Client: The target is thioredoxin from a Candidatus Fermentithermobacillaceae bacterium: MEQLTGATLAIVDFWAPWCGPCKRLAPVFEEVAREATEKYGDRVKFFKVNVDNEGAFAQRHGIMSIPTLIAFAAGKPVDKRPGGTKADLMRWIDKIALDLGLA

The starting nanobody, numbered sequentially along its chain, is: QVQLVESGGGLVQPGGSLRLSCAASGFTLSIYKVNWYRQVPGQGLEWVTSISVSGSTRYADSVKGRFTVSRDNPKSTVSLQMNSLKPEDTGVYYCMAVKRGPRDSFHWGQGTQVTVSS

Consultant: The structures here are models, so every effect on binding is a prediction rather than a measurement.

Client: Does V53D, in the binder's CDR2, weaken binding?

Consultant: Val53 has no contacts to judge by, since the starting design cannot be placed reliably on the target. But no, the swap strengthens predicted binding and becomes the running best. Asp53 makes no consistent target contact, so the contacts leave the gain unexplained.

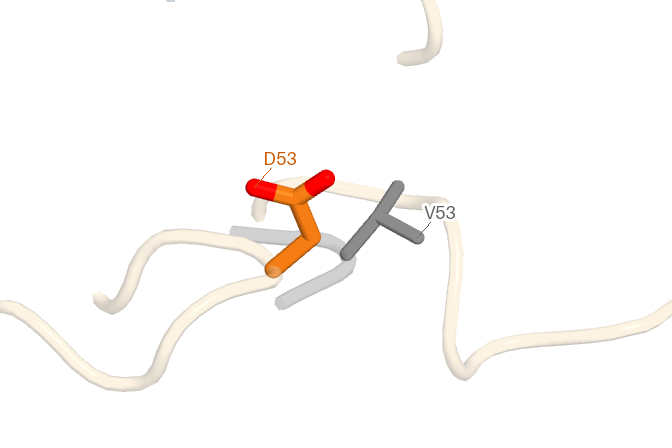
V53D has no target residue near enough to draw; close-ups show old side chains in gray, new ones in orange and target residues in blue. These views use one predicted model apiece and draw its polar contacts as dashes; the text goes by what most predictions agree on, which may be fewer bonds.

Client: In CDR3, Met96 rests against the target's Leu100. Is M96T an upgrade?

Consultant: No, a large predicted downgrade, with no dependable binding position. Threonine is probably too short and polar to replace methionine against leucine.

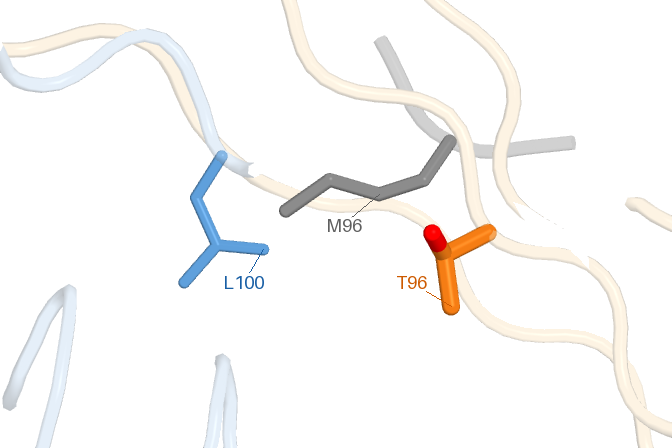
M96T beside the target's Leu100.

Client: CDR3's Asp104 hydrogen-bonds to the target's Thr8 and forms a salt bridge with its Arg43. Does the D104G variant outperform the running best at binding?

Consultant: No, it is predicted to underperform badly, and its placement is uncertain. Losing those polar links plausibly removes an anchor that this design needs.

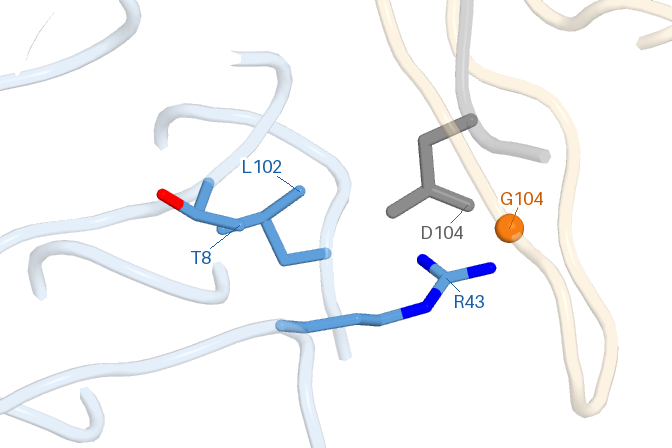
D104G with the target's Thr8, Arg43 and Leu102.

Client: CDR1's Lys33 touches the target's Gly101, CDR2's Ser52 and Ser54 have no regular partners, and Asp104 holds the target's Thr8 and Arg43. Does combining K33H, S52G, S54G and D104G weaken binding?

Consultant: No, it greatly strengthens predicted binding, and all four swaps carry forward. His33 hydrogen-bonds to the target backbone at Asp99 and Gly101 and lies against Leu100 and Gly101 there. The new glycines make no lasting contacts. The binder's Phe106 and Trp108 gain contact with the target's Gly6 and Ala73 respectively, while its Ser50 and Arg100 lose contacts. His33 is a tempting explanation, but no swap can take sole credit. Notice that D104G, harmful alone, is tolerated in this company.

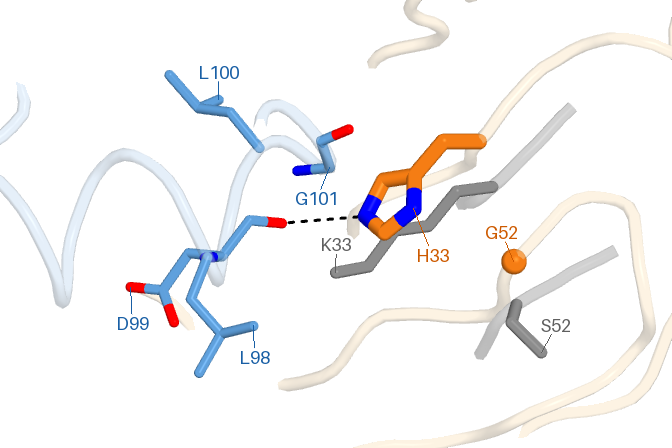
K33H and S52G with the target's Leu98, Asp99, Leu100 and Gly101.

Client: Next come H33W, S50K, R58Y and F106W. His33 has those backbone bonds. In CDR2, Ser50 grazes the target's Asp99 and Arg58 forms a salt bridge with it. CDR3's Phe106 covers the target's Gly6, Ala7, Thr8 and Ala74. Is this set an upgrade?

Consultant: No, a steep downgrade in the predictions, with no credible arrangement of the complex. Bulkier rings and the lost salt bridge could both contribute, but their effects cannot be separated here.

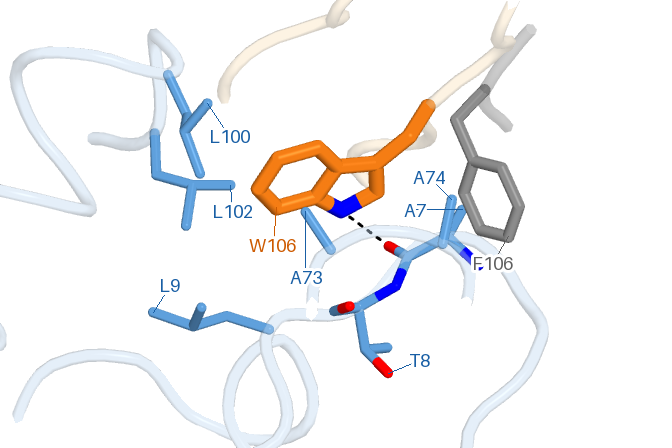
F106W amid target residues including Ala7, Thr8, Ala74 and Leu102.

Client: F106Y only adds a hydroxyl to the ring covering that patch. Does this variant outperform the running best?

Consultant: No, its computed binding is far poorer. Tyr106 hydrogen-bonds to the backbone of the target's Thr5 and still touches Ala74, but leaves Gly6, Ala7 and Thr8. The binder's His33 also loses its bond to the target's Gly101. Accommodating the hydroxyl seems to cost more than the new bond repays.

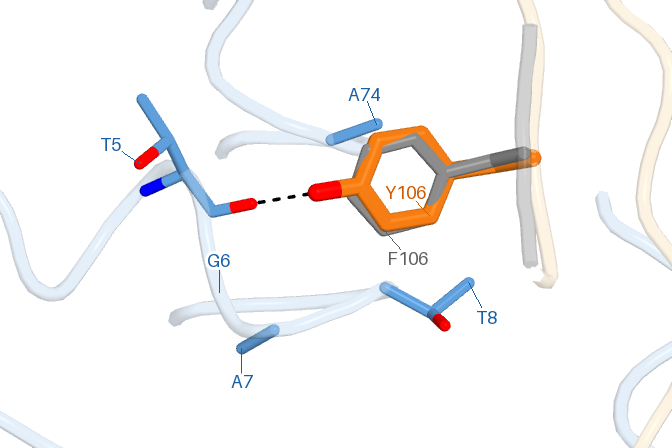
F106Y with the target's Thr5 through Thr8 and Ala74.

Client: Lys99 in CDR3 has no persistent target contact. Does K99P weaken binding?

Consultant: No, it strengthens modelled binding and joins the running best. The backbones of the binder's Pro99 and Gly101 now both hydrogen-bond to the target's Arg43. Its Phe106 trades the target's Gly6 for Leu102, and its Trp108 loses packing against the target's Ala73. Proline restricts backbone motion, so it may hold the loop in a shape that suits Arg43.

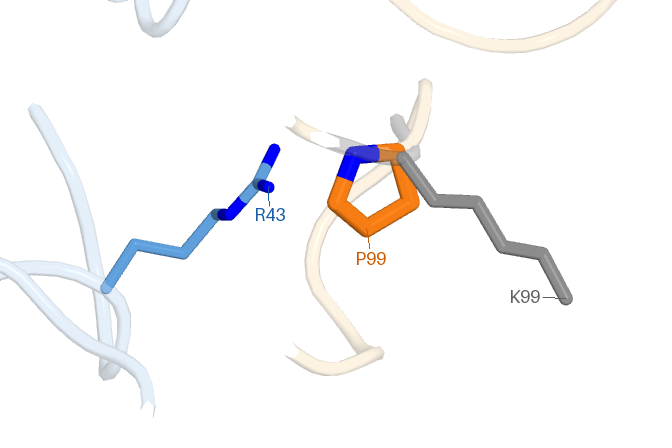
K99P near the target's Arg43.

Client: The binder's His33 bonds to the target backbone at Asp99 and Gly101. Is H33W alone an upgrade?

Consultant: No, a predicted downgrade. Trp33 touches the target's Gly101 but makes neither bond. The binder's Asn35 and Ser50 pick up contacts, while its Phe106 loses the target's Leu102. The larger ring probably cannot reproduce histidine's hydrogen-bonding geometry.

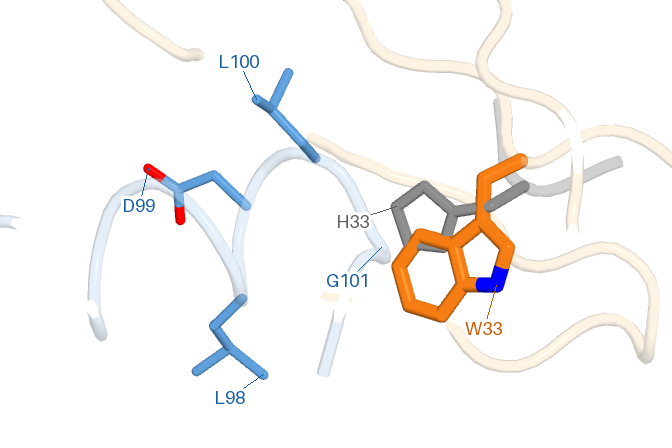
H33W with the target's Leu98 through Gly101.

Client: The binder's Arg58 pairs with the target's Asp99 and leans on Leu98, though it sits near the like-charged Lys95. Does the R58T variant outperform the running best?

Consultant: No, it is expected to bind much more weakly. Thr58 keeps no stable contact, the binder shifts, and its Phe106 loses the target's Ala7. Arginine's reach and salt bridge apparently outweigh any repulsion from the lysine.

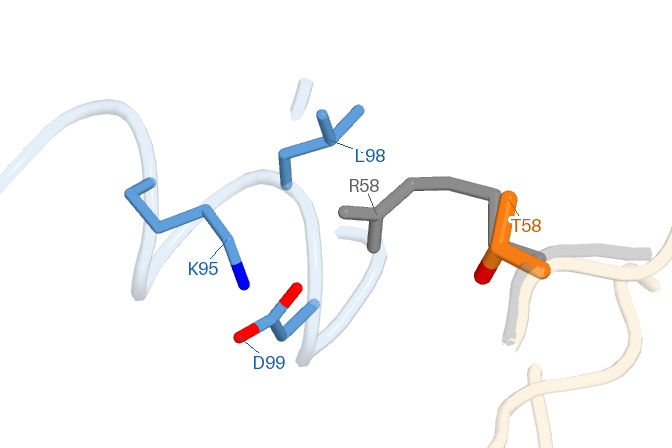
R58T with the target's Lys95, Leu98 and Asp99.

Client: Asn35 in CDR1 only brushes the target's Asp99 and Leu100. Does N35E weaken binding?

Consultant: Yes, severely, according to the prediction, which finds no trustworthy placement. A longer, negative side chain may be repelled by the target's Asp99 or simply lack room.

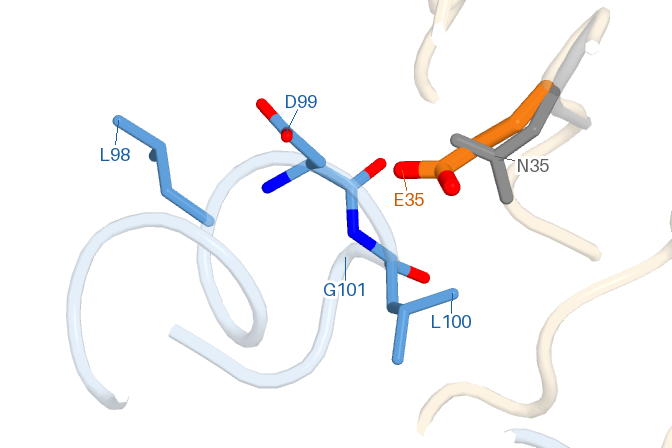
N35E laid onto the running best's pose, with the target's Leu98 through Gly101.

Client: Consider H33S, G101Y, P102L and F106L. The binder's His33 holds the target backbone, its Gly101 bonds to the target's Arg43, and its Pro102 skims that arginine. Its Phe106 covers the target's Ala7, Thr8, Ala74 and Leu102. Is the combination an upgrade?

Consultant: No, a major predicted downgrade, leaving the binding position unresolved. Several anchors change together, so the blame cannot be assigned to one.

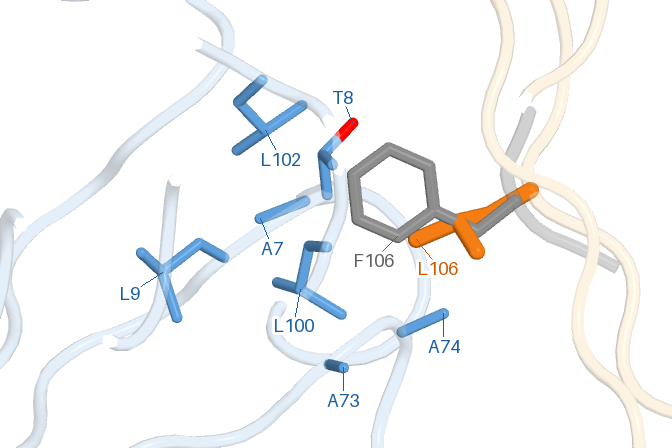
F106L among target residues including Ala7, Thr8, Ala74 and Leu102.

Client: CDR3's Val98 lightly touches the target's Arg43, Leu100 and Leu102. Does the V98E variant outperform the running best?

Consultant: No, it falls far behind in predicted binding. The binder sits differently, with Glu98 just reaching the target's His61 and Gly62. A charge beside two leucines is probably unwelcome, even with an arginine nearby.

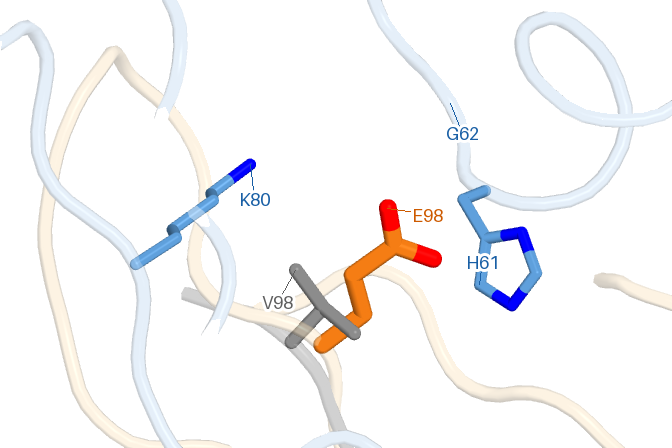
V98E with the earlier binder laid onto the variant's pose, beside the target's His61, Gly62 and Lys80.

Client: The binder's Gly101 bonds through its backbone to the target's Arg43. Does G101T weaken binding?

Consultant: Yes, it is predicted to. That bond disappears, and the binder's Phe106 loses the target's Leu102. Glycine may allow a loop shape that branched threonine resists.

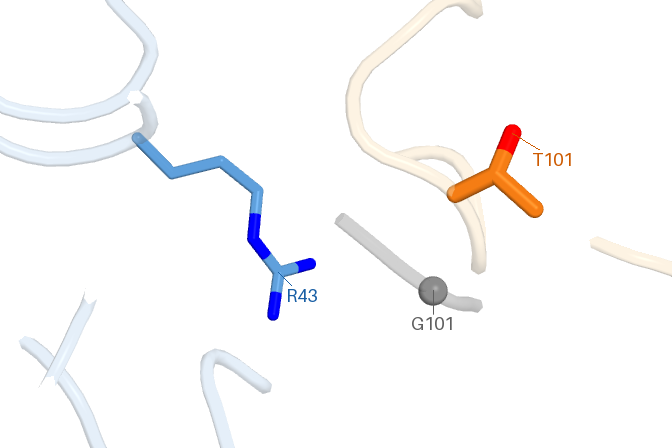
G101T near the target's Arg43.

Client: What about H33Y, V98I, P99D and P102A? His33 grips the target backbone, Pro99 bonds to the target's Arg43, and Val98 and Pro102 graze that arginine. Is this an upgrade?

Consultant: No, computed binding drops sharply, and no convincing complex emerges. Replacing both prolines may loosen CDR3 while tyrosine disrupts the histidine's bonds, though neither effect is isolated.

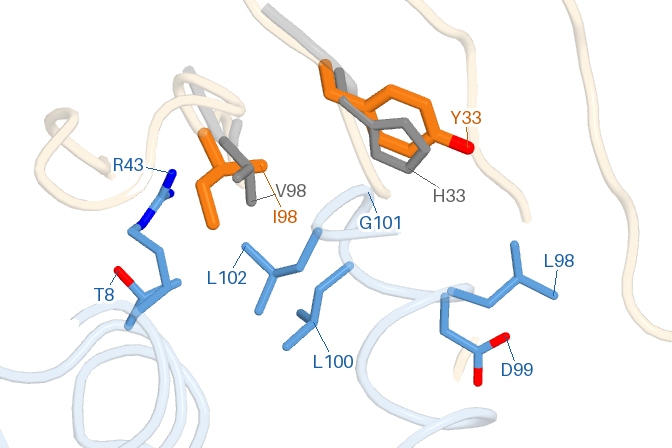
H33Y and V98I with target residues including Arg43, Asp99, Leu100 and Gly101.

Client: Back to the binder's Met96, against the target's Leu100. Does the M96R variant outperform the running best?

Consultant: No, it underperforms heavily in the predictions and cannot be reliably positioned. Arginine has length but brings charge to a greasy contact. Together with M96T, this suggests a need for both reach and nonpolar character.

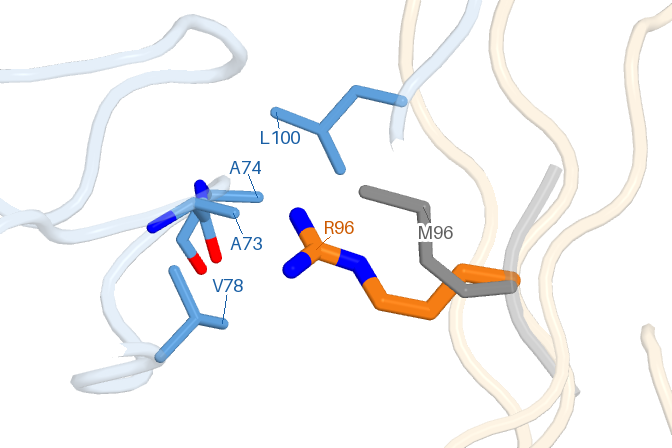
M96R laid onto the running best's pose, with the target's Ala73, Ala74, Val78 and Leu100.

Client: Does N35Y weaken binding, given how lightly the binder's Asn35 meets the target's Asp99 and Leu100?

Consultant: Yes, predicted binding is far weaker, with no clear placement. Glutamate and tyrosine differ in charge but both exceed asparagine in size, so crowding is a plausible shared cause.

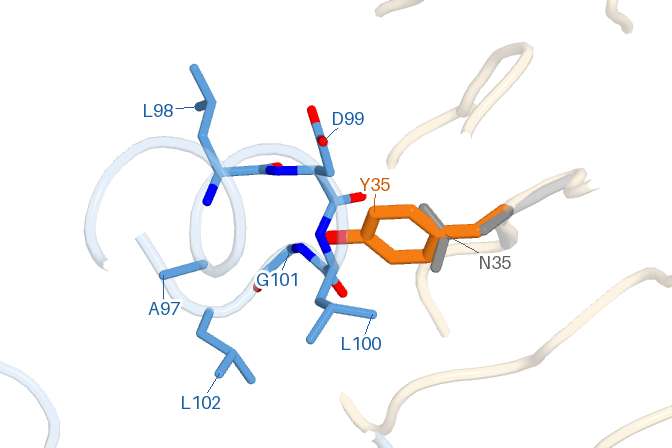
N35Y laid onto the running best's pose, with the target's Ala97 through Leu102.

Client: CDR3's Pro102 only skims the target's Arg43. Is P102L alone an upgrade?

Consultant: No, a large downgrade in modelled binding. The new leucine finds no regular partner. The binder's Ser50 gains a bond to the backbone of the target's Asp99, but its Phe106 loses the target's Leu102. This proline probably matters through loop shape more than direct contact.

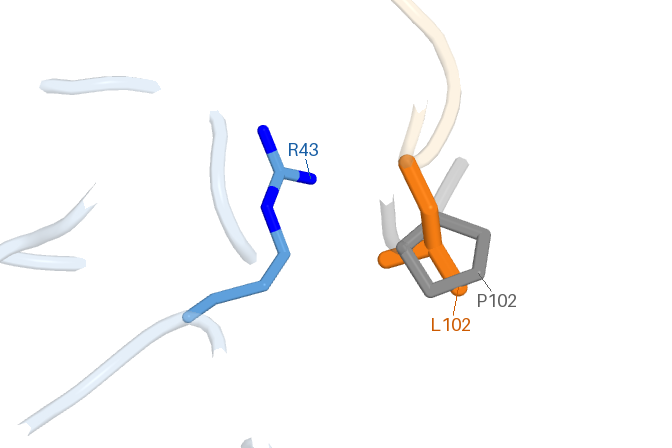
P102L near the target's Arg43.

Client: Now H33K, N35D, P99L and G104Y. His33 and Asn35 face the target's Asp99 and Leu100, Pro99 bonds to its Arg43, and Gly104 just reaches its Ala7. Does this variant outperform the running best?

Consultant: No, it is predicted to bind far less well, in no well-defined position. Lost histidine bonds, a new acid near the target's Asp99 and a reshaped CDR3 are all possible causes.

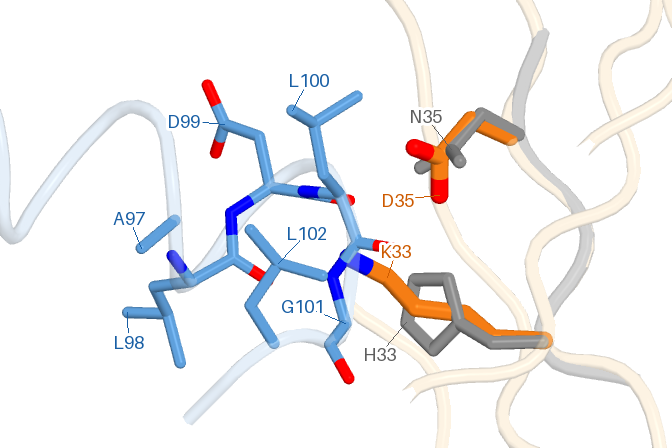
H33K and N35D laid onto the running best's pose, with the target's Ala97 through Leu102.

Client: The binder's Arg58 pairs with the target's Asp99. Its Gly101 bonds to the target's Arg43, which its Arg100 and Pro102 brush. Does combining R58T, R100F, G101L and P102S weaken binding?

Consultant: Yes, the predicted loss is large, and the binder's location is uncertain. R58T is already very costly alone, and the other swaps may also disturb the loop beside the target's Arg43.

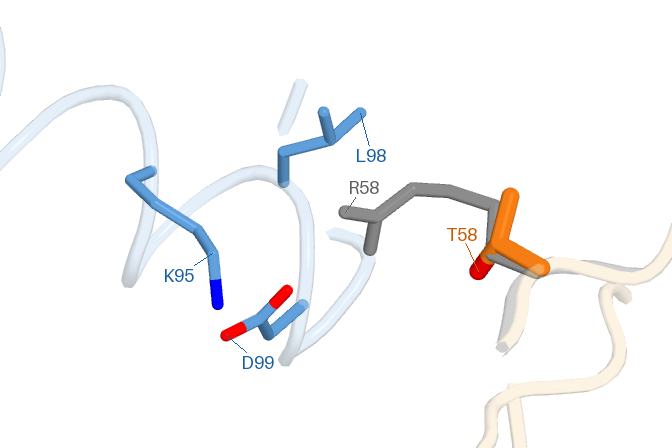
R58T laid onto the running best's pose, with the target's Lys95, Leu98 and Asp99.

Client: Which design is best overall?

Consultant: The one carrying K33H, S52G, V53D, S54G, K99P and D104G. Its predicted binding is far better than the starting design's, and its interface is modelled with confidence: QVQLVESGGGLVQPGGSLRLSCAASGFTLSIYHVNWYRQVPGQGLEWVTSIGDGGSTRYADSVKGRFTVSRDNPKSTVSLQMNSLKPEDTGVYYCMAVPRGPRGSFHWGQGTQVTVSS

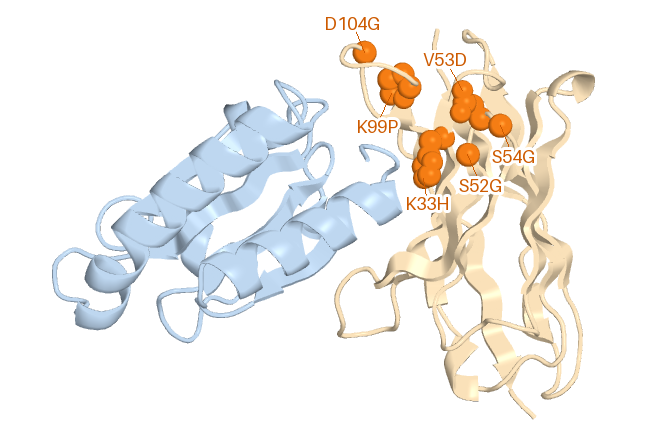
The whole final complex, with the target pale blue, the binder pale orange and side chains that differ from the start as orange spheres.

Client: What does this target want from a binder?

Consultant: The predictions favor a grip on the target's C-terminal stretch. That takes histidine at binder position 33 for backbone hydrogen bonds, a long positive arginine at 58 for the target's Asp99, and nonpolar methionine at 96 for its Leu100. Phenylalanine at binder position 106 suits the target patch of Ala7, Thr8, Ala74 and Leu102.

They also favor a CDR3 with Pro99, Gly101 and Pro102, which appears to present its backbone to the target's Arg43. The framework's Tyr37, Leu45, Trp47 and Trp108 add packing across the target's Lys76, Val78, Asp99 and Leu100, although no variant tests them.

On the binder, the predictions argue against larger residues at 35, polar or charged ones at 96, an acid at 98, tryptophan at 33, a shorter side chain at 58 and a hydroxyl on the ring at 106. They also favor leaving the loop's prolines and Gly101 in place, since even a residue with little direct contact can be costly to replace.